User: The target is a MarR family transcriptional regulator from the Bacillus cereus group.

Target sequence: MKISEIFANEQLKNNEKLFLIYLHMKGCHKKERLIDTAELEKAMSLSYVSLWRIKDSLLKKGLITIARETSNAIQEYKLNSVQDQNEITSDTTRQTEEV

Starting minibinder: DEEEEEEEEEIVEEVLELLKVIAEYIKKALNGENDGPPPVDEDQLTFFEKALKIIRYIVKQLERKIKIPRKVQKKIERLIDEAEELIEELKKKI

Folding the sequences together gives this model.
Amino acid sequence: MKISEIFANEQLKNNEKLFLIYLHMKGCHKKERLIDTAELEKAMSLSYVSLWRIKDSLLKKGLITIARETSNAIQEYKLNSVQDQNEITSDTTRQTEEV
Amino acid sequence: DEEEEEEEEEIVEEVLELLKVIAEYIKKALNGENDGPPPVDEDQLTFFEKALKIIRYIVKQLERKIKIPRKVQKKIERLIDEAEELIEELKKKI
Repeated sequence: MKISEIFANEQLKNNEKLFLIYLHMKGCHKKERLIDTAELEKAMSLSYVSLWRIKDSLLKKGLITIARETSNAIQEYKLNSVQDQNEITSDTTRQTEEV
Repeated sequence: DEEEEEEEEEIVEEVLELLKVIAEYIKKALNGENDGPPPVDEDQLTFFEKALKIIRYIVKQLERKIKIPRKVQKKIERLIDEAEELIEELKKKI
């Protein structure tokens, strides 16, 4: 996912675009990255609830992936590629047990 | 960790690209290069202002983690200033 593609996506609300832009600048388009939720709130100047709604919307649209083995305080994000987006029905039951 | 330094340097490149995209978009709107000026409303201005706030925040965090070369730091600051000036020009047209 390129920055220009985020700008051009008219199916996204402005705060959804800003969320994706933040993740892109953090390198989430290249691989999964740990993002501190408090830092995300500060960077976007949005409440936890507002960010939760944006996150939920982007997950349903298949634009991001969040690893199931994350805490609410620090979550692992990936920006989905065109191939990943074709697998919109992300199966979030693929988590593995860890010690 | 060497991988963490590479990640932070890549963020610098992403910031530079985003700033250029913002400036080009606004310049096109101001100059009417798209068969006349496309309408830019207050929601789009707010979007650009918020994007620049996010960029400034990320740059501030990067400066804590790596040494950004002085030439690159000046380039980032110049591009931010250019984008802010362009946003002010757009405000005059709304």

Advisor: All structures and binding effects described here are predicted rather than measured.

User: What does the binder edit pair Ile11Met/Ala51Lys do?

Advisor: Ile11, in the binder's first helix, rests against target Met25 and Lys26, while Ala51, in the second, grazes target Leu18. Predicted affinity is far lower, so the starting design stays. No reliable bound arrangement emerges. Lysine may put bulk and charge into a tight, nonpolar space, but either edit could be responsible.

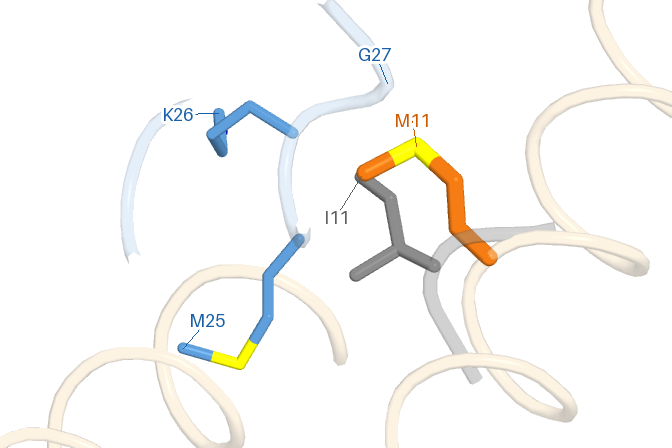
Ile11Met is overlaid on the starting pose, with the old side chain gray, the new one orange, and target Met25, Lys26 and Gly27 blue. In every panel, a dashed line is a polar contact in that particular model; the text goes by what most predictions agree on, which may be fewer bonds.

User: What about Asp1Ser?

Advisor: Asp1, at the binder's N-terminus, has no lasting target contact. The predicted effect is positive, making this the running best. Serine also stays clear of the target, so contacts do not explain the gain.

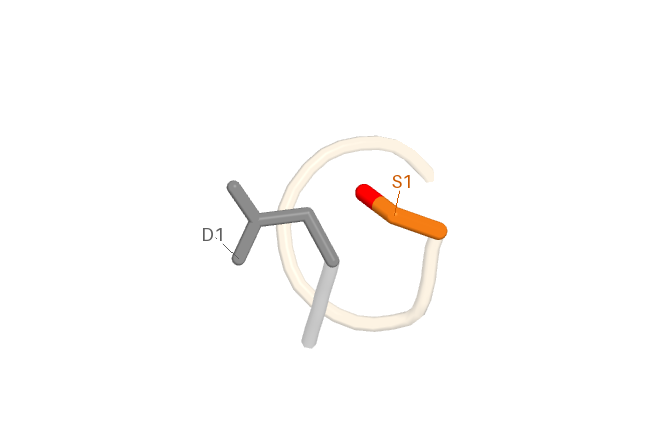
Asp1Ser is shown, with no target residue near enough to draw.

User: And Phe47His?

Advisor: Phe47, in the second helix, nestles among target Phe7, Asn14, Lys17, Leu18 and Ile21. The variant is predicted to bind far worse and is dropped. Histidine keeps these neighbors except Ile21; its smaller, polar ring probably suits this largely hydrophobic patch poorly.

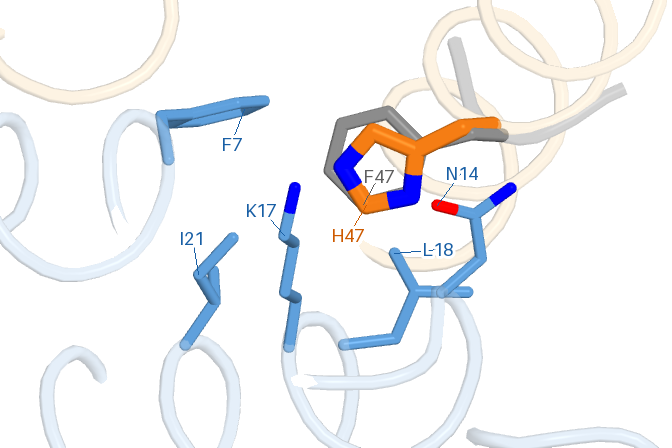
Phe47His is shown with target Phe7, Asn14, Lys17, Leu18 and Ile21.

User: How does Glu14Leu/Tyr57Asp fare?

Advisor: Glu14, in the first helix, hydrogen-bonds to target His24 and His29 and touches Met25. Tyr57, in the second, hydrogen-bonds to target Glu39 and lies against Lys42 and Ala43. The pair is computed to be strongly unfavorable and is discarded. Leucine touches target His24 and Met25 without hydrogen bonds, while aspartate only brushes Ala43 and may repel Glu39. This trial cannot separate their effects.

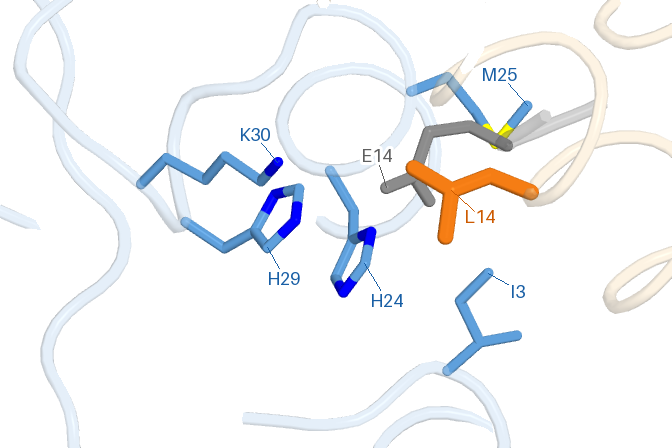
Glu14Leu is shown with target His24, Met25 and His29.

User: What happens with Ile11Asp?

Advisor: In the running best, Ile11 leans on target Lys26. Predicted affinity is lower, so isoleucine stays. Aspartate makes no persistent contact, suggesting that nonpolar packing against this lysine matters more than offering it an opposite charge.

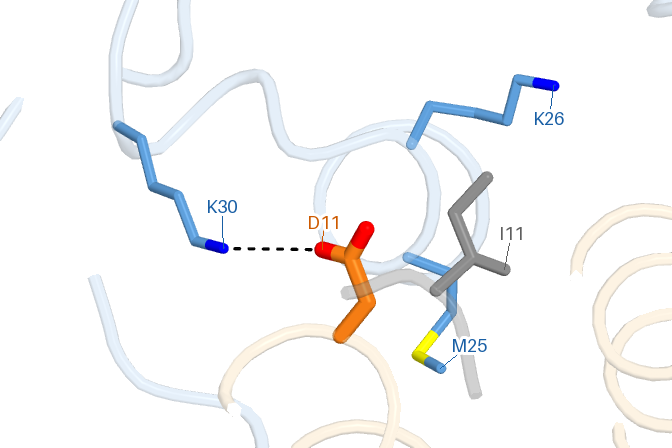
Ile11Asp is shown with target Met25, Lys26 and Lys30.

User: And Leu18Ile?

Advisor: Binder Leu18, in the first helix, contacts target Ile3, Phe7, Ile21 and Met25. Predicted affinity is about the same, and the edit is not kept. Isoleucine reaches the same residues, so this patch apparently accepts either hydrophobic shape.

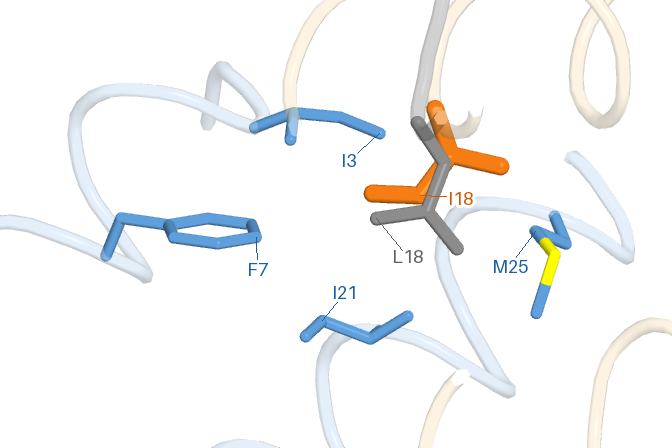
Leu18Ile is shown with target Ile3, Phe7, Ile21 and Met25.

User: What does Ile22Leu do?

Advisor: Ile22, a helical turn further along, sits against target Phe7. The variant is predicted to bind better and becomes the running best. Leucine touches the same ring; its branching may fit better or favor the helix, though the contacts show no clear cause.

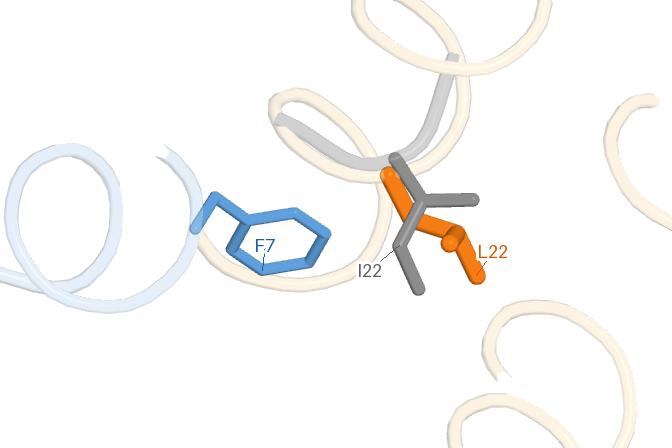
Ile22Leu is shown with target Phe7.

User: How about Glu10Asp?

Advisor: Glu10, in the first helix, forms a salt bridge with target Arg33. The predicted effect is neutral, and glutamate stays. The shorter aspartate pairs with target Lys30 instead, plausibly an even trade.

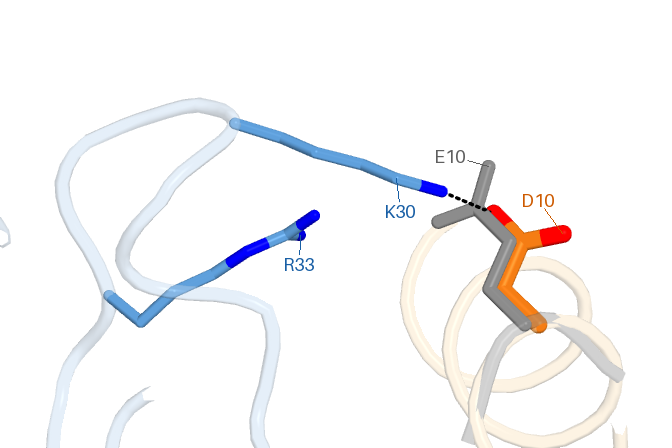
Glu10Asp is shown with target Lys30 and Arg33.

User: And Val21Ile/Ile54Val?

Advisor: Val21, in the first helix, meets target Ile3, Ser4 and Phe7; Ile54, in the second, meets target Leu18 and Met44. The predicted effect is negative, so neither edit is kept. The new isoleucine loses target Ser4, and the new valine exchanges its partners for target Tyr22. Either size change may disturb a close fit.

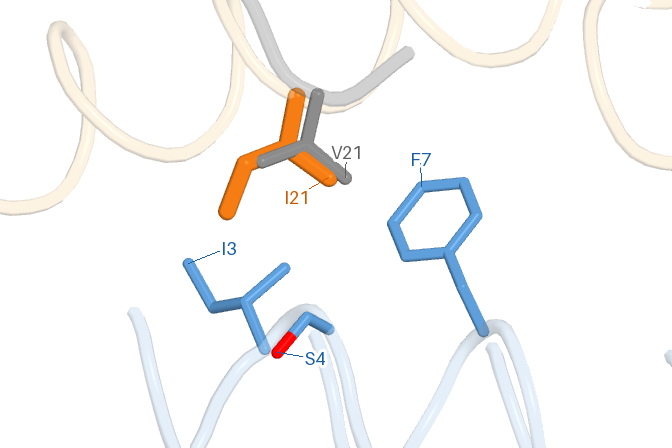
Val21Ile is shown with target Ile3, Ser4 and Phe7.

User: What comes of Glu14Ser?

Advisor: Glu14 hydrogen-bonds to target His24 and His29 and touches Met25. Predicted affinity is essentially unchanged, and glutamate remains. Serine hydrogen-bonds to both the backbone and side chain of His24 and still meets Met25, which may compensate for losing His29.

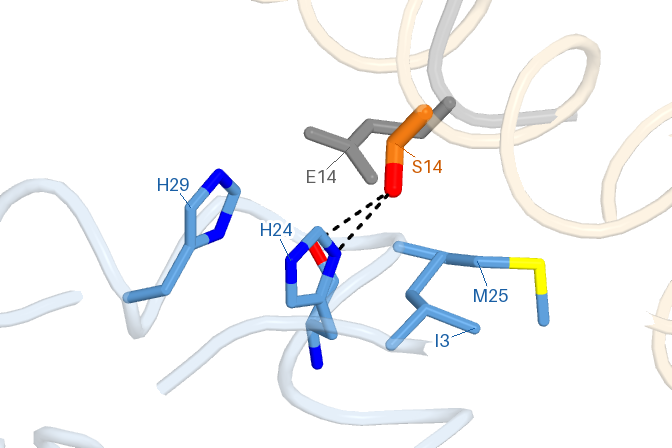
Glu14Ser is shown with target His24, Met25 and His29.

User: What about Glu17Tyr/Gln61His?

Advisor: Glu17, in the first helix, touches target Ile3, and Gln61, in the second, skims target Glu39. Predicted affinity is much lower, and both edits are dropped. Tyrosine still touches Ile3 and histidine gains a hydrogen bond to Glu39, so the contacts leave this loss unexplained.

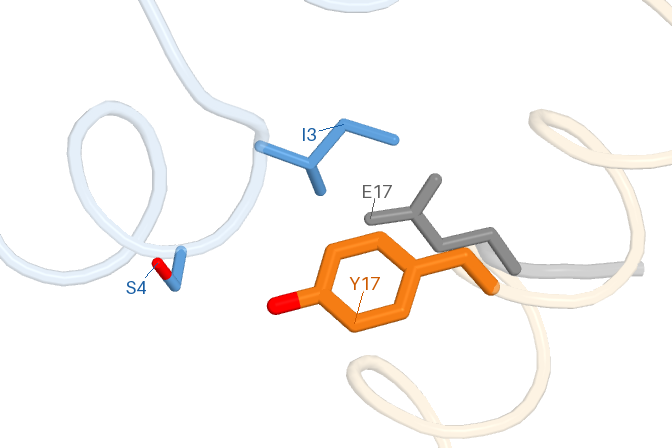
Glu17Tyr is shown with target Ile3 and Ser4.

User: How does Lys53His/Tyr57Gln fare?

Advisor: In the second helix, Lys53 hydrogen-bonds to target Ser45, while Tyr57 bonds to target Glu39 and covers Lys42 and Ala43. The pair is predicted to bind far worse and is discarded. Both hydrogen bonds vanish: histidine makes only glancing contacts, and glutamine keeps just Ala43. Both trials replacing Tyr57 fare badly, suggesting that its ring and hydroxyl matter, though neither isolates it.

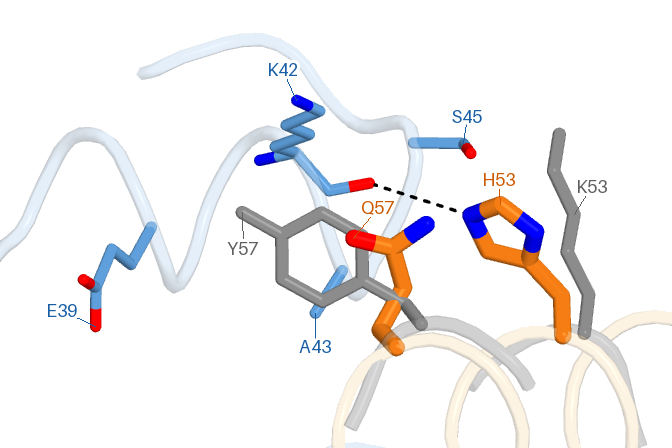
Lys53His/Tyr57Gln is shown with target Glu39, Lys42, Ala43 and Ser45.

User: And Tyr25Leu?

Advisor: Tyr25, in the first helix, lies against target Phe7. The edit is computed to be unfavorable, so tyrosine stays. Leucine still reaches Phe7, but binder Leu22 loses that ring and binder Phe47 loses target Ile21, suggesting looser packing nearby.

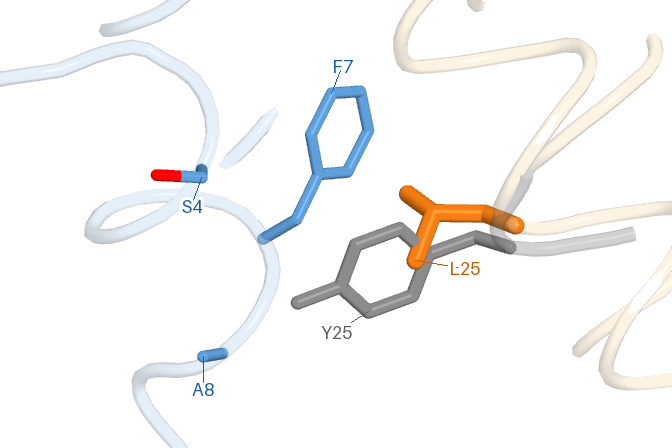
Tyr25Leu is shown with target Ser4, Phe7 and Ala8.

User: What does Tyr25Lys/Ile58Thr do?

Advisor: Tyr25 contacts target Phe7, and Ile58, in the second helix, contacts target Tyr22 and Met25. The predicted effect is neutral, and the pair is not kept. Lysine retains Phe7, perhaps through its long carbon chain. Threonine retains only Met25, while binder Ile54 picks up Tyr22. The edits could each be harmless or could offset one another.

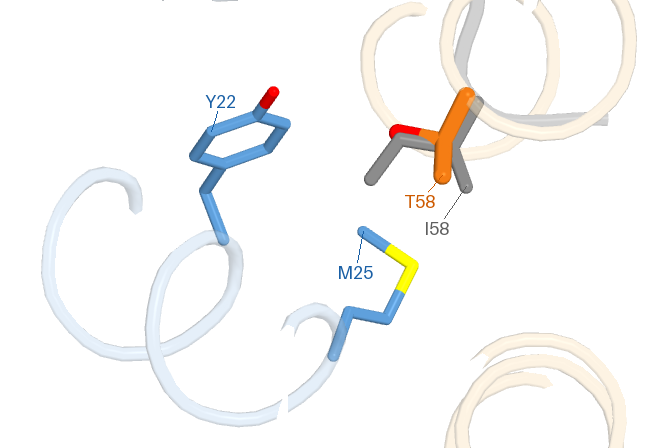
Ile58Thr is shown with target Tyr22 and Met25.

User: And Asp41Thr/Ile58Thr?

Advisor: Asp41, in a binder loop, has no stable target contact, while Ile58 meets target Tyr22 and Met25. Predicted affinity is higher, and both edits join the running best. Thr41 makes no lasting contact, and Thr58 keeps Met25. Binder Ile54 again gains Tyr22, and binder Glu14 adds a salt bridge to target Lys30. These shifts may help, but neither edit is tried alone.

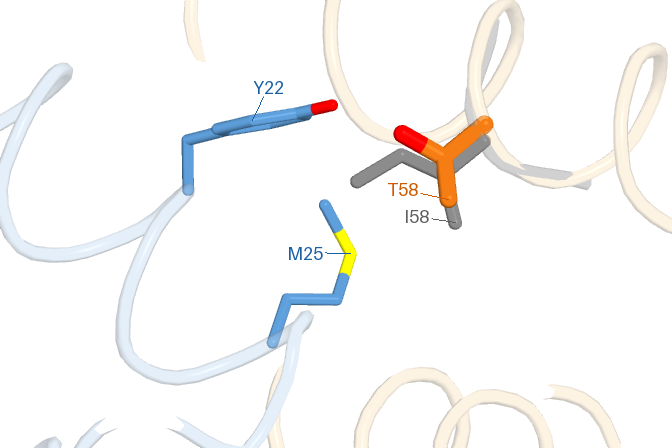
Ile58Thr is shown beside target Tyr22 and Met25.

User: What happens with Glu14Tyr?

Advisor: Glu14 now engages target His24, Met25, His29 and Lys30. The variant is predicted to bind about equally well and is not kept. Tyrosine lies against target Met25, Gly27, His29 and Lys30, so broad packing may replace the lost polar bonds.

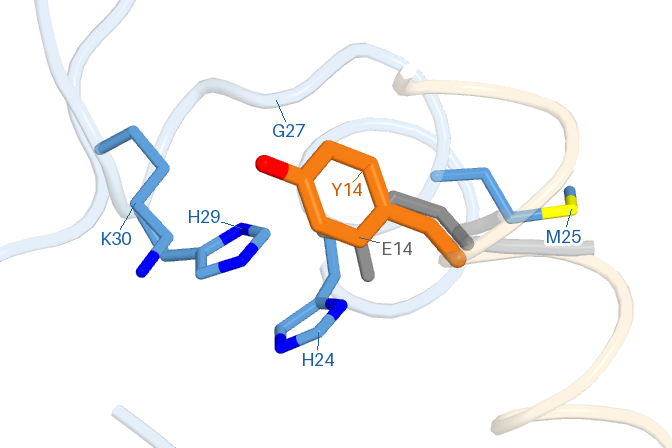
Glu14Tyr is shown with target His24, Met25, Gly27, His29 and Lys30.

User: How about Leu22Glu?

Advisor: Leu22 rests on target Phe7. The edit is computed to be roughly neutral, and leucine stays. Glutamate still touches Phe7, and binder Phe48 now does too. The position may be exposed enough for glutamate's carbons to meet the ring while its charge faces water.

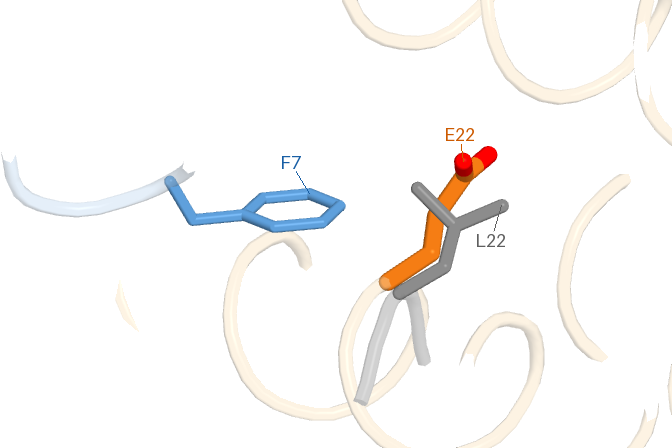
Leu22Glu is shown with target Phe7.

User: Which design is best overall?

Advisor: The one carrying Asp1Ser/Ile22Leu/Asp41Thr/Ile58Thr, which has a confidently modelled interface and is predicted to bind far better than the start.

Final sequence: SEEEEEEEEEIVEEVLELLKVLAEYIKKALNGENDGPPPVTEDQLTFFEKALKIIRYTVKQLERKIKIPRKVQKKIERLIDEAEELIEELKKKI

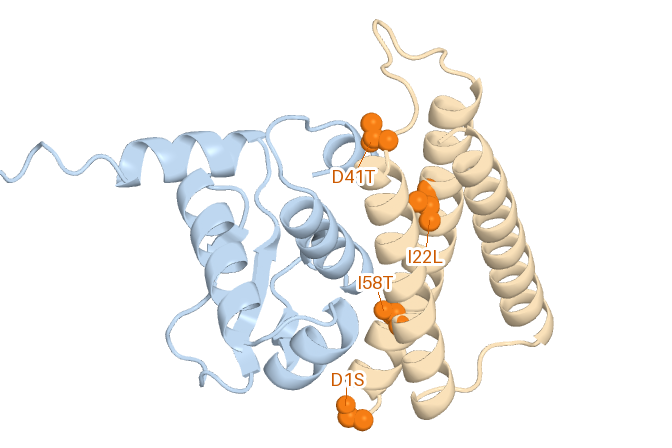
The final complex shows the target in pale blue, the binder in pale orange, and side chains that differ from the start as orange spheres.

User: What does this target want from a binder?

Advisor: The predictions favor hydrophobic coverage of target Ile3, Phe7, Leu18, Ile21 and Met25. On the binder, that means phenylalanine at 47, leucine or isoleucine at 18, and probably keeping Val21 and Ile54. Beside target Phe7, they prefer leucine to isoleucine at 22, although glutamate is tolerated, and tyrosine to leucine at 25.

Around that core, they favor binder Ile11 against target Lys26, and probably binder Tyr57 and Lys53 hydrogen-bonding to target Glu39 and Ser45. Binder position 10 accepts either acidic residue, and 14 accepts glutamate, serine or tyrosine. Ser1 and the Thr41/Thr58 pair are also favored, for less clear reasons.

The predictions argue against histidine at 47 and aspartate at 11. With less certainty, because the edits come in pairs, they also disfavor lysine at 51, smaller polar replacements for Tyr57, and Glu17Tyr/Gln61His.